Designing a minibinder for a Nocardia recombinase domain

The binder covers a mostly helical surface of the target, a resolvase/invertase-type recombinase catalytic domain-containing protein from Nocardia. The patch runs from a short loop along a helix bearing a tryptophan, several polar residues and some positive charges.

Target sequence: MTTQPAALGYVRHDISGAQQTWDETQIRSLAKRLGYELIENVVFGADTADRLGQLRDIVRRHDAEALITPTLEHLDGAAEPLVEVCDVITVRPENTYARWAFPQIQADG

Starting binder, 78 residues: SNRRRYRFRTEDKDDIAELLRGYAESVASELGLDEPDSEIIDEGDPNSFIFETADVDVDELARRIRALGYEFEVREIN

This is the structural model for those sequences.
């Protein structure tokens, strides 16, 4: 049984502007390199109602383990509302905001 | 013709070709063009292709693709 984890891409077309195709392409490239199956690129605009609620629903529906987006600006500057349901991964810079984005406490030894 | 030609050599030919197409499309959109003034020419070699372009800054493109973790060589040709 092949089990690649699922990811969603996410883009705000009003933020990407002319760079939207490049942003979507970078998301596909990053998903592939990190070992995700990219289910779709979700594209919203500034006028999209309840963007966070819709994203959380889509993540849950697809059982996505990550949401990949060009920058946190597309998420209005914050990964926190989504890390309750999935990892959030940015392209520029490449960062991962792990589900439960609290510092991990490790015992040395 | 004002197109310049570049040879890419890579073990990630399909991935890099997809990245080039996406970047070229965004450049065309920024310039208000109906389509890119660019072309990928496949000569049958599984590890290389030619990219012709009049509107893409290939040095910048290469920098962006390398930032995504890809390794390749690129050289301008006649």
């Amino acid at each position: 049984m092949t089990t690649q984890p699922a990811a969603l891409g996410y883009v705000r077309h009003d933020i990407s502007g002319a760079q939207q195709t490049w942003d979507e392409t970078q998301i596909r490239s990053l998903a592939k390199r990190l070992g995700y199956e990219l289910i779709e690129n979700v594209v919203f605009g500034a006028d999209t109602a309840d963007r966070l609620g819709q994203l959380r629903d889509i993540v849950r529906r697809h059982d996505a383990e990550a949401l990949i987006t060009p920058t946190l600006e597309h998420l209005d500057g914050a990964a926190e509302p989504l890390v309750e349901v999935c990892d959030v991964i940015t392209v520029r810079p490449e960062n991962t905001y792990a589900r439960w984005a609290f510092p991990q406490i490790q015992a040395d030894g | 013709s004002n197109r310049r030609r570049y040879r890419f050599r890579t073990e990630d030919k399909d991935d890099i070709a997809e990245l080039l197409r996406g970047y070229a499309e965004s450049v065309a959109s920024e310039l208000g063009l109906d389509e890119p003034d660019s072309e990928i020419i496949d000569e049958g070699d599984p590890n290389s292709f030619i990219f012709e372009t009049a509107d893409v800054d290939v040095d910048e493109l290469a920098r962006r693709i390398r930032a995504l973790g890809y390794e390749f060589e690129v050289r301008e040709i006649n």

All structures and outcomes here are computed, with each effect resting on how a model rates the predicted interface and none on measurement. Each trial alters the parent, meaning the best design so far, and substitutions always refer to the binder.

1. Binder S29, in helix 1, packs against target A18. If S29T were made, would binding suffer? Prediction: No, binding would improve. The threonine still rests on A18, and its extra methyl group may fit the small nonpolar side chain more snugly. S29T is carried forward.

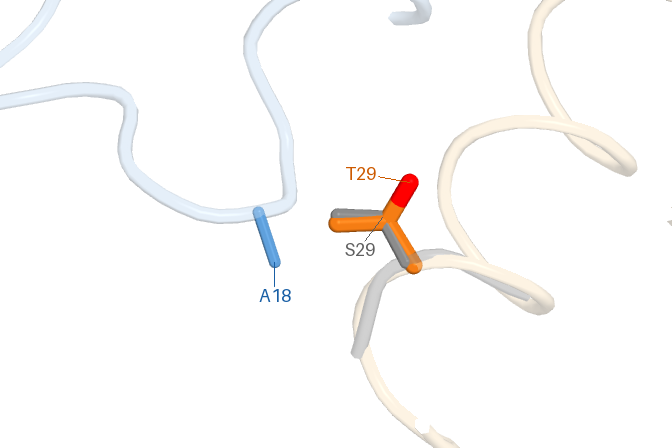
S29T beside target A18, with the old side chain gray, the new one orange and target residues blue. Throughout, dashed lines are the polar contacts of just the one model drawn; a bond that most other predictions lack is treated as absent in the text.

2. Binder G22, in helix 1, only grazes target T21, W22 and T25. Is G22A likely to make the binder stickier? Prediction: No, likely far less sticky. Alanine packs against those residues, while binder E18 gains contact with target T25 and binder L68 with target Q26. Despite the added contacts, the methyl may crowd a spot where the helices need to approach closely. The parent stays.

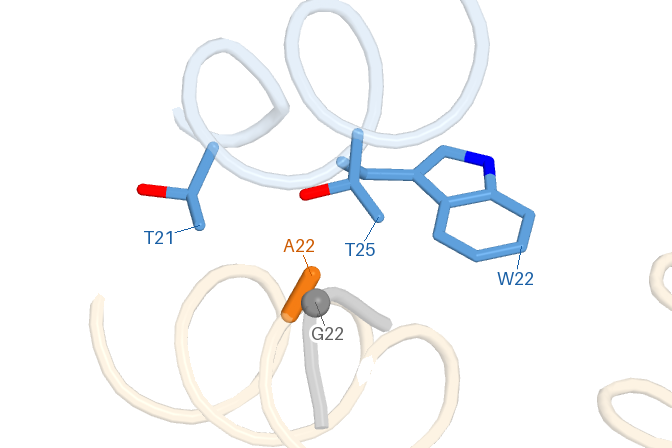
G22A with target T21, W22 and T25.

3. In helix 1, binder Y23 lies against target W22 and binder E25 against target T21. Is Y23R with E25S an upgrade over the parent? Prediction: No, it's a large downgrade for binding. Both new residues keep those partners, and binder R23 and E30 gain hydrogen bonds to target Q19. Losing the tyrosine ring beside the tryptophan could be costly, but the substitutions cannot be judged separately.

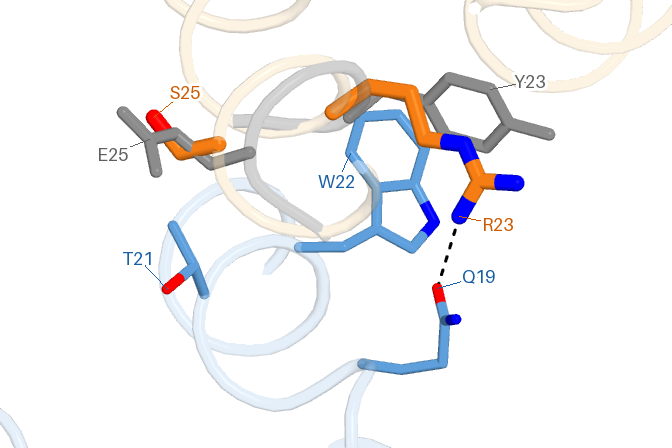
Y23R and E25S with target Q19, T21 and W22.

4. Binder E18 forms a salt bridge with target R28, while binder E30, further along helix 1, brushes target A18 and Q19. If E18A and E30S were made, would binding suffer? Prediction: Yes, it would. The alanine scarcely reaches target T25, and the serine only skims target A18. The lost salt bridge is the likelier cause, although E30S may contribute.

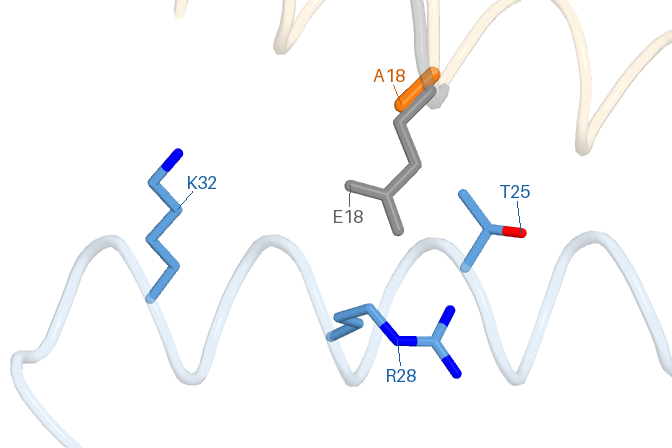
E18A with target T25, R28 and K32.

5. Binder A67, in helix 2, has no lasting contact with the target. Is A67E likely to make the binder stickier? Prediction: No, likely about unchanged. Glutamate finds no steady partner either, though neighboring binder L68 now touches target Q26. The position probably lies too far from the target for its charge to matter. The parent keeps its alanine.

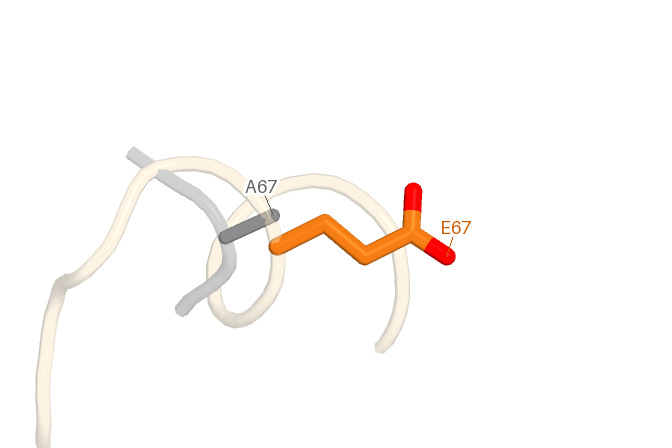
A67E, with no target residue near enough to be drawn.

6. Binder E18 pairs its negative charge with target R28. Is E18I an upgrade over the parent? Prediction: No, it's a large downgrade for binding. Isoleucine makes only glancing contact with target T25, and a new hydrogen bond from binder R64 to target Q19 does not compensate. This lone substitution suggests that the position needs a partner for the arginine's charge, which a hydrocarbon cannot supply.

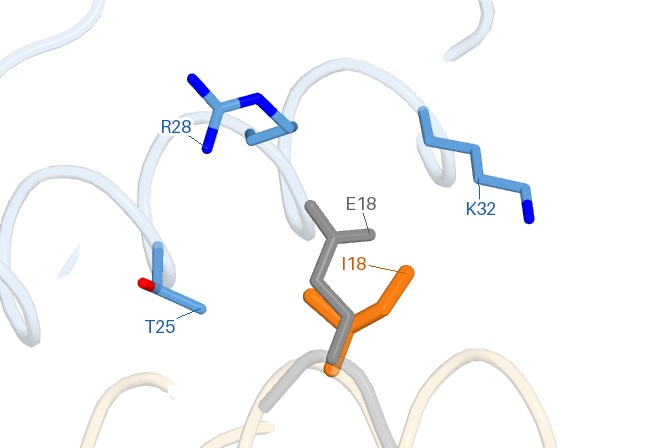
E18I with target T25, R28 and K32.

7. Binder S26, in helix 1, hydrogen-bonds to the backbone of target A18 and W22 and packs against target Q19. If S26A were made, would binding suffer? Prediction: Yes, badly. Alanine keeps the Q19 contact but loses the hydrogen bonds. Since only a hydroxyl is removed, that group probably anchors the binder where the target's loop enters its helix.

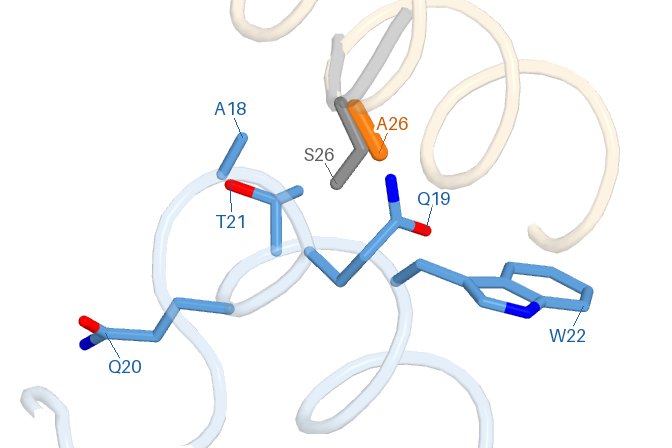
S26A with target A18, Q19, Q20, T21 and W22.

8. Binder E25 rests on target T21, and binder E30 lightly touches target A18 and Q19. Is E25D with E30K likely to make the binder stickier? Prediction: No, likely much less sticky. Aspartate still meets T21, and lysine packs on A18, so the contacts do not explain the drop. Aspartate's poorer fit in helices or the charge reversal at position 30 could be responsible.

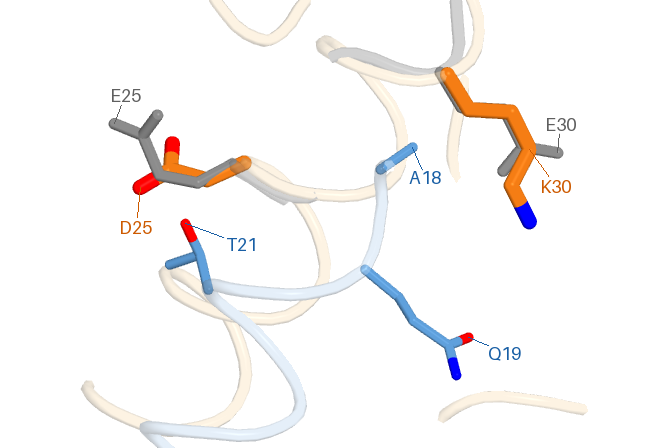
E25D and E30K with target A18, Q19 and T21.

9. Binder L19, in helix 1, nestles against target W22, T25 and S29. Is L19F an upgrade over the parent? Prediction: No, it's a downgrade for binding. Phenylalanine keeps W22 and S29 but trades T25 for target Q26. Binder R64 gains a hydrogen bond to target Q19, while binder L68 loses its backbone hydrogen bond to target R33. The larger ring may nudge the binder out of position.

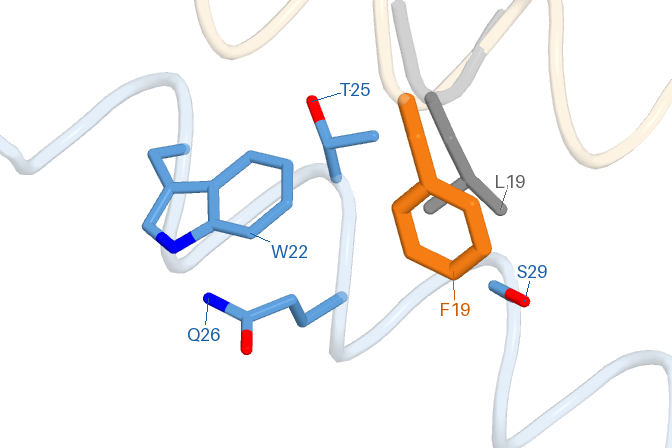
L19F with target W22, T25, Q26 and S29.

10. Binder L19 contacts target W22, T25 and S29, and binder S26 bonds to the backbone of target A18 and W22. If L19T and S26N were made, would binding suffer? Prediction: Yes, severely. The model cannot place this binder with confidence, so no new contacts can be described. Shrinking a nonpolar contact while enlarging a closely fitted polar one may be too disruptive.

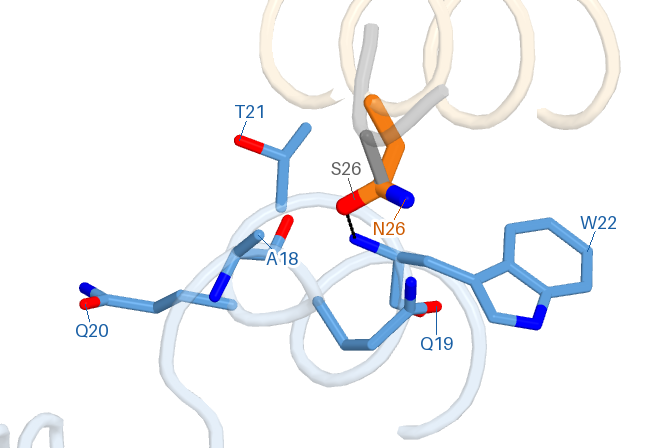
S26N with target A18, Q19, Q20, T21 and W22.

11. Binder Y23 packs against target W22. Is Y23W likely to make the binder stickier? Prediction: No, likely far less sticky. The new tryptophan also packs on W22, so the contacts alone give no explanation. Its bulk or its lack of a hydroxyl may matter. Together with trial 3, this hints that tyrosine suits the space particularly well.

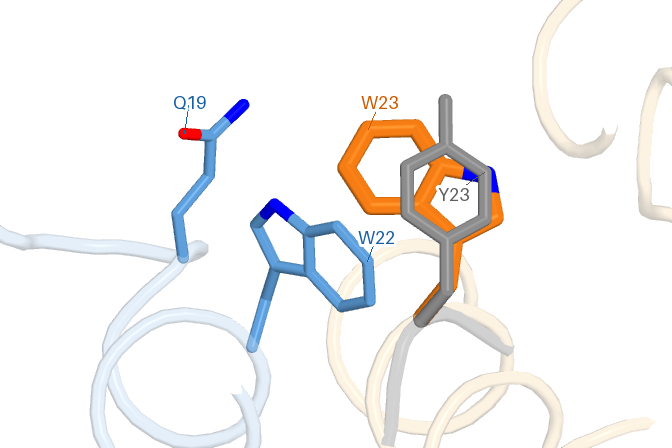
Y23W with target Q19 and W22.

12. Binder R64, in helix 2, lies against target W22. Is R64Q an upgrade over the parent? Prediction: Yes, it's an upgrade for binding. Glutamine keeps the packing and adds a hydrogen bond to W22. Its amide oxygen can accept a bond from the tryptophan's ring NH, which arginine's side chain cannot, and this may explain the gain. R64Q joins S29T in the parent.

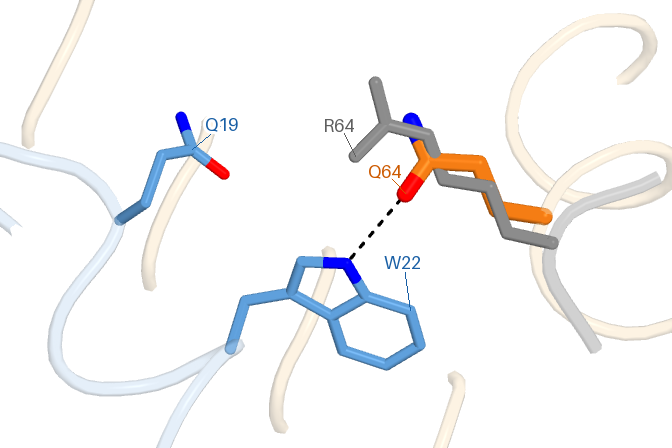
R64Q with target Q19 and W22.

13. Binder E18 makes its salt bridge with target R28, and binder Q64 packs on and hydrogen-bonds to target W22. If E18R and Q64L were made, would binding suffer? Prediction: Yes, greatly. The arginine puts a positive charge near target K32. The leucine still packs on W22, joined by binder L61, but offers no hydrogen bond. Repulsion and the lost polar bonds could all contribute.

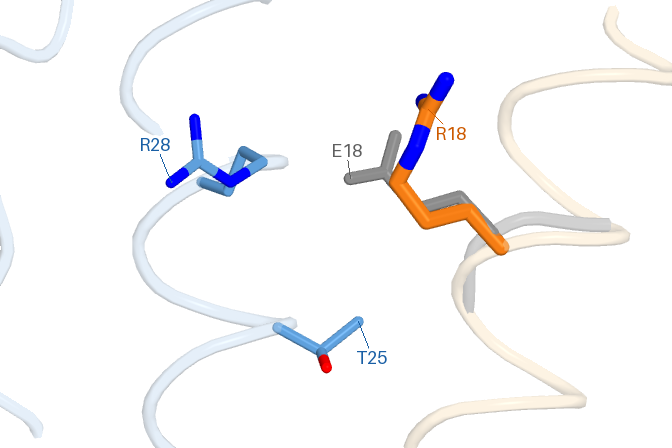
E18R with target T25 and R28.

14. In the current parent, binder S26 bonds to the backbone of target A18, T21 and W22 and touches target Q19. Is S26N alone likely to make the binder stickier? Prediction: No, likely less sticky. Asparagine retains the backbone bonds and adds a hydrogen bond to Q19 and more packing. However, binder E18 loses its salt bridge with target R28, and binder T29 leaves target A18, which binder E30 now contacts. Accommodating the larger side chain seems to shift the helix.

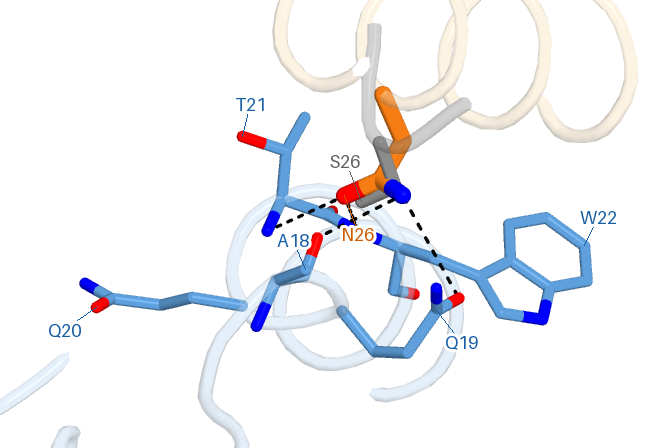
S26N with target A18, Q19, Q20, T21 and W22.

15. Binder D15, in helix 1, packs against target K32 and forms a salt bridge with it. Is D15N an upgrade over the parent? Prediction: No, it's a sideways move for binding. Asparagine hydrogen-bonds to K32, and binder E18 picks up a salt bridge to that lysine, perhaps making up for the missing charge. The parent keeps D15.

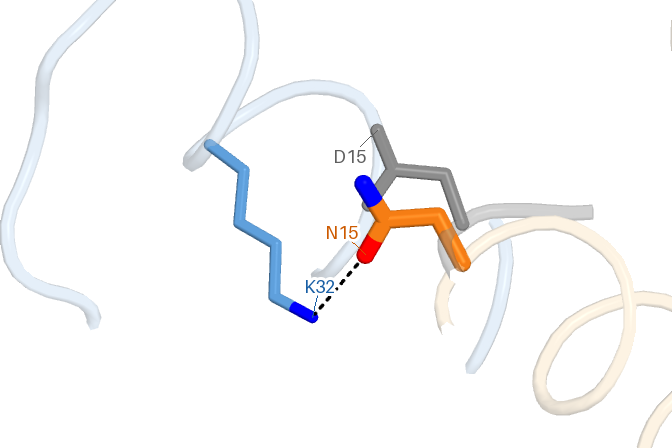
D15N with target K32.

16. Binder D15 pairs with target K32, while binder S26 holds the backbone of target A18, T21 and W22. If D15E and S26A were made, would binding suffer? Prediction: Yes, heavily. Glutamate preserves the salt bridge, but alanine merely packs on target Q19 and W22. S26A alone causes a large predicted loss in trial 7, so the missing hydroxyl is the probable cause.

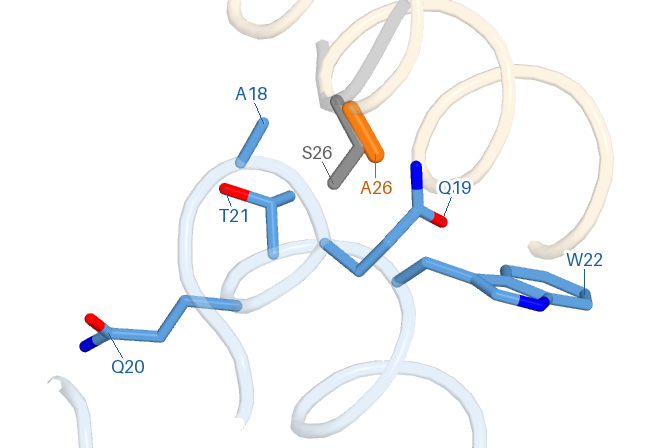
S26A with target A18, Q19, Q20, T21 and W22.

17. The hydroxyl of binder S26 reaches the backbone of target A18, T21 and W22. Is S26T likely to make the binder stickier? Prediction: No, likely far less sticky. Threonine packs on target Q19 and W22 but keeps only the W22 backbone bond, and binder T29 loses touch with target A18. The added methyl probably stops the hydroxyl from settling where serine's does.

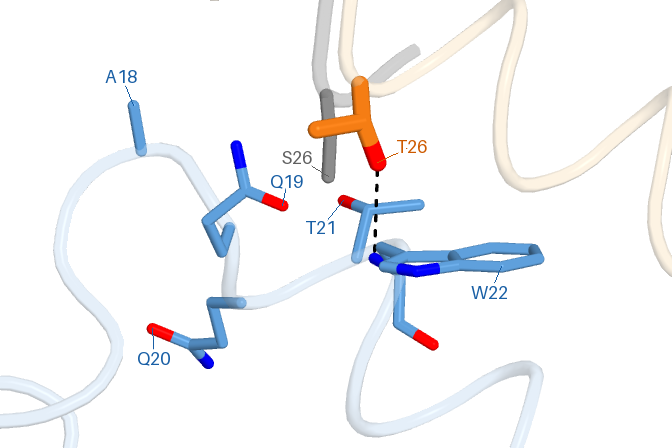
S26T with target A18, Q19, Q20, T21 and W22.

18. In helix 2, binder L61 makes no consistent target contact, and binder L68 packs against target Q26. Is L61A with L68D an upgrade over the parent? Prediction: Yes, it's an upgrade for binding. The alanine has no steady contact either. The aspartate hydrogen-bonds to Q26 and, through a backbone bond, to target R33, and binder Y70 now packs on R33. An acid plausibly suits this polar, positive corner, though neither substitution is tested alone. Both are carried forward.

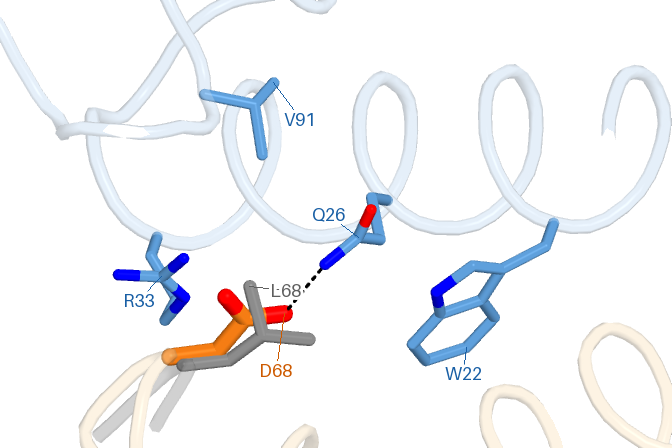
L68D with target W22, Q26, R33 and V91.

19. Binder G22 still makes only faint contact with target T21, W22 and T25. If G22A were made in this newer parent, would binding suffer? Prediction: Yes, sharply. Alanine again packs on those residues, and binder E18 and L19 gain contacts, but binder S26 loses its bond to the backbone of target T21. As in trial 2, the methyl may wedge the helices out of their preferred fit. Glycine stays.

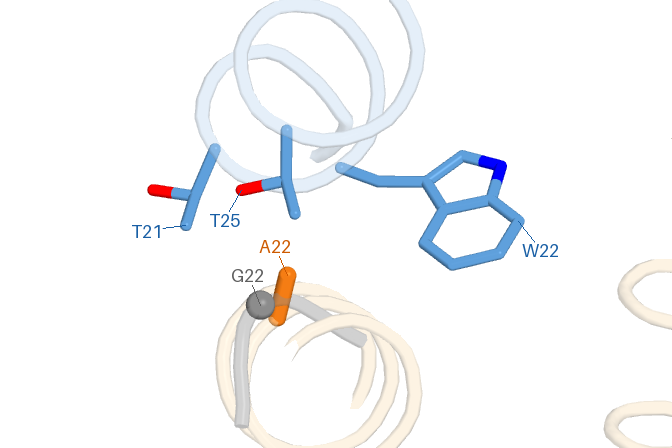
G22A with target T21, W22 and T25.

The best design overall is that of trial 18, carrying S29T, L61A, R64Q and L68D. It is predicted to bind far better than the starting design, and its interface is modelled with confidence.

Final binder: SNRRRYRFRTEDKDDIAELLRGYAESVATELGLDEPDSEIIDEGDPNSFIFETADVDVDEAARQIRADGYEFEVREIN

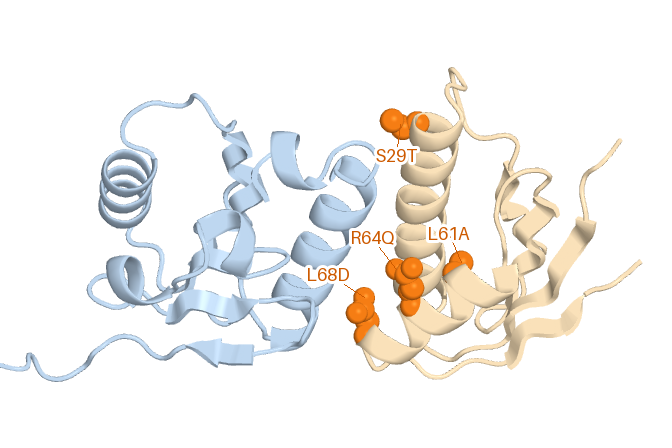
The final complex, with the target pale blue, the binder pale orange and side chains that differ from the start as orange spheres.

For this target, the predictions favor a close fit around its W22. Binder helix 1 needs glycine at 22, apparently to leave room, and serine at 26 to bond with the backbone of target A18, T21 and W22. Binder L19 and Y23 pack against the tryptophan, and glutamine at 64 supplies it with a hydrogen bond. Near the loop, threonine at binder position 29 suits target A18, and binder E25 rests on target T21.

At the positive end of the patch, the predictions favor glutamate at binder position 18 for target R28 and either aspartate or asparagine at 15 for target K32. Aspartate at 68, tested only alongside L61A, engages target Q26 and R33, while binder Y70 hydrogen-bonds to target S29 and R33.

The predictions argue against even a methyl at binder position 22, alanine, threonine or asparagine at 26, larger aromatic side chains at 19 or 23, and loss of the acid at 18. Extra contacts do not ensure better predicted binding, especially when they displace existing polar bonds.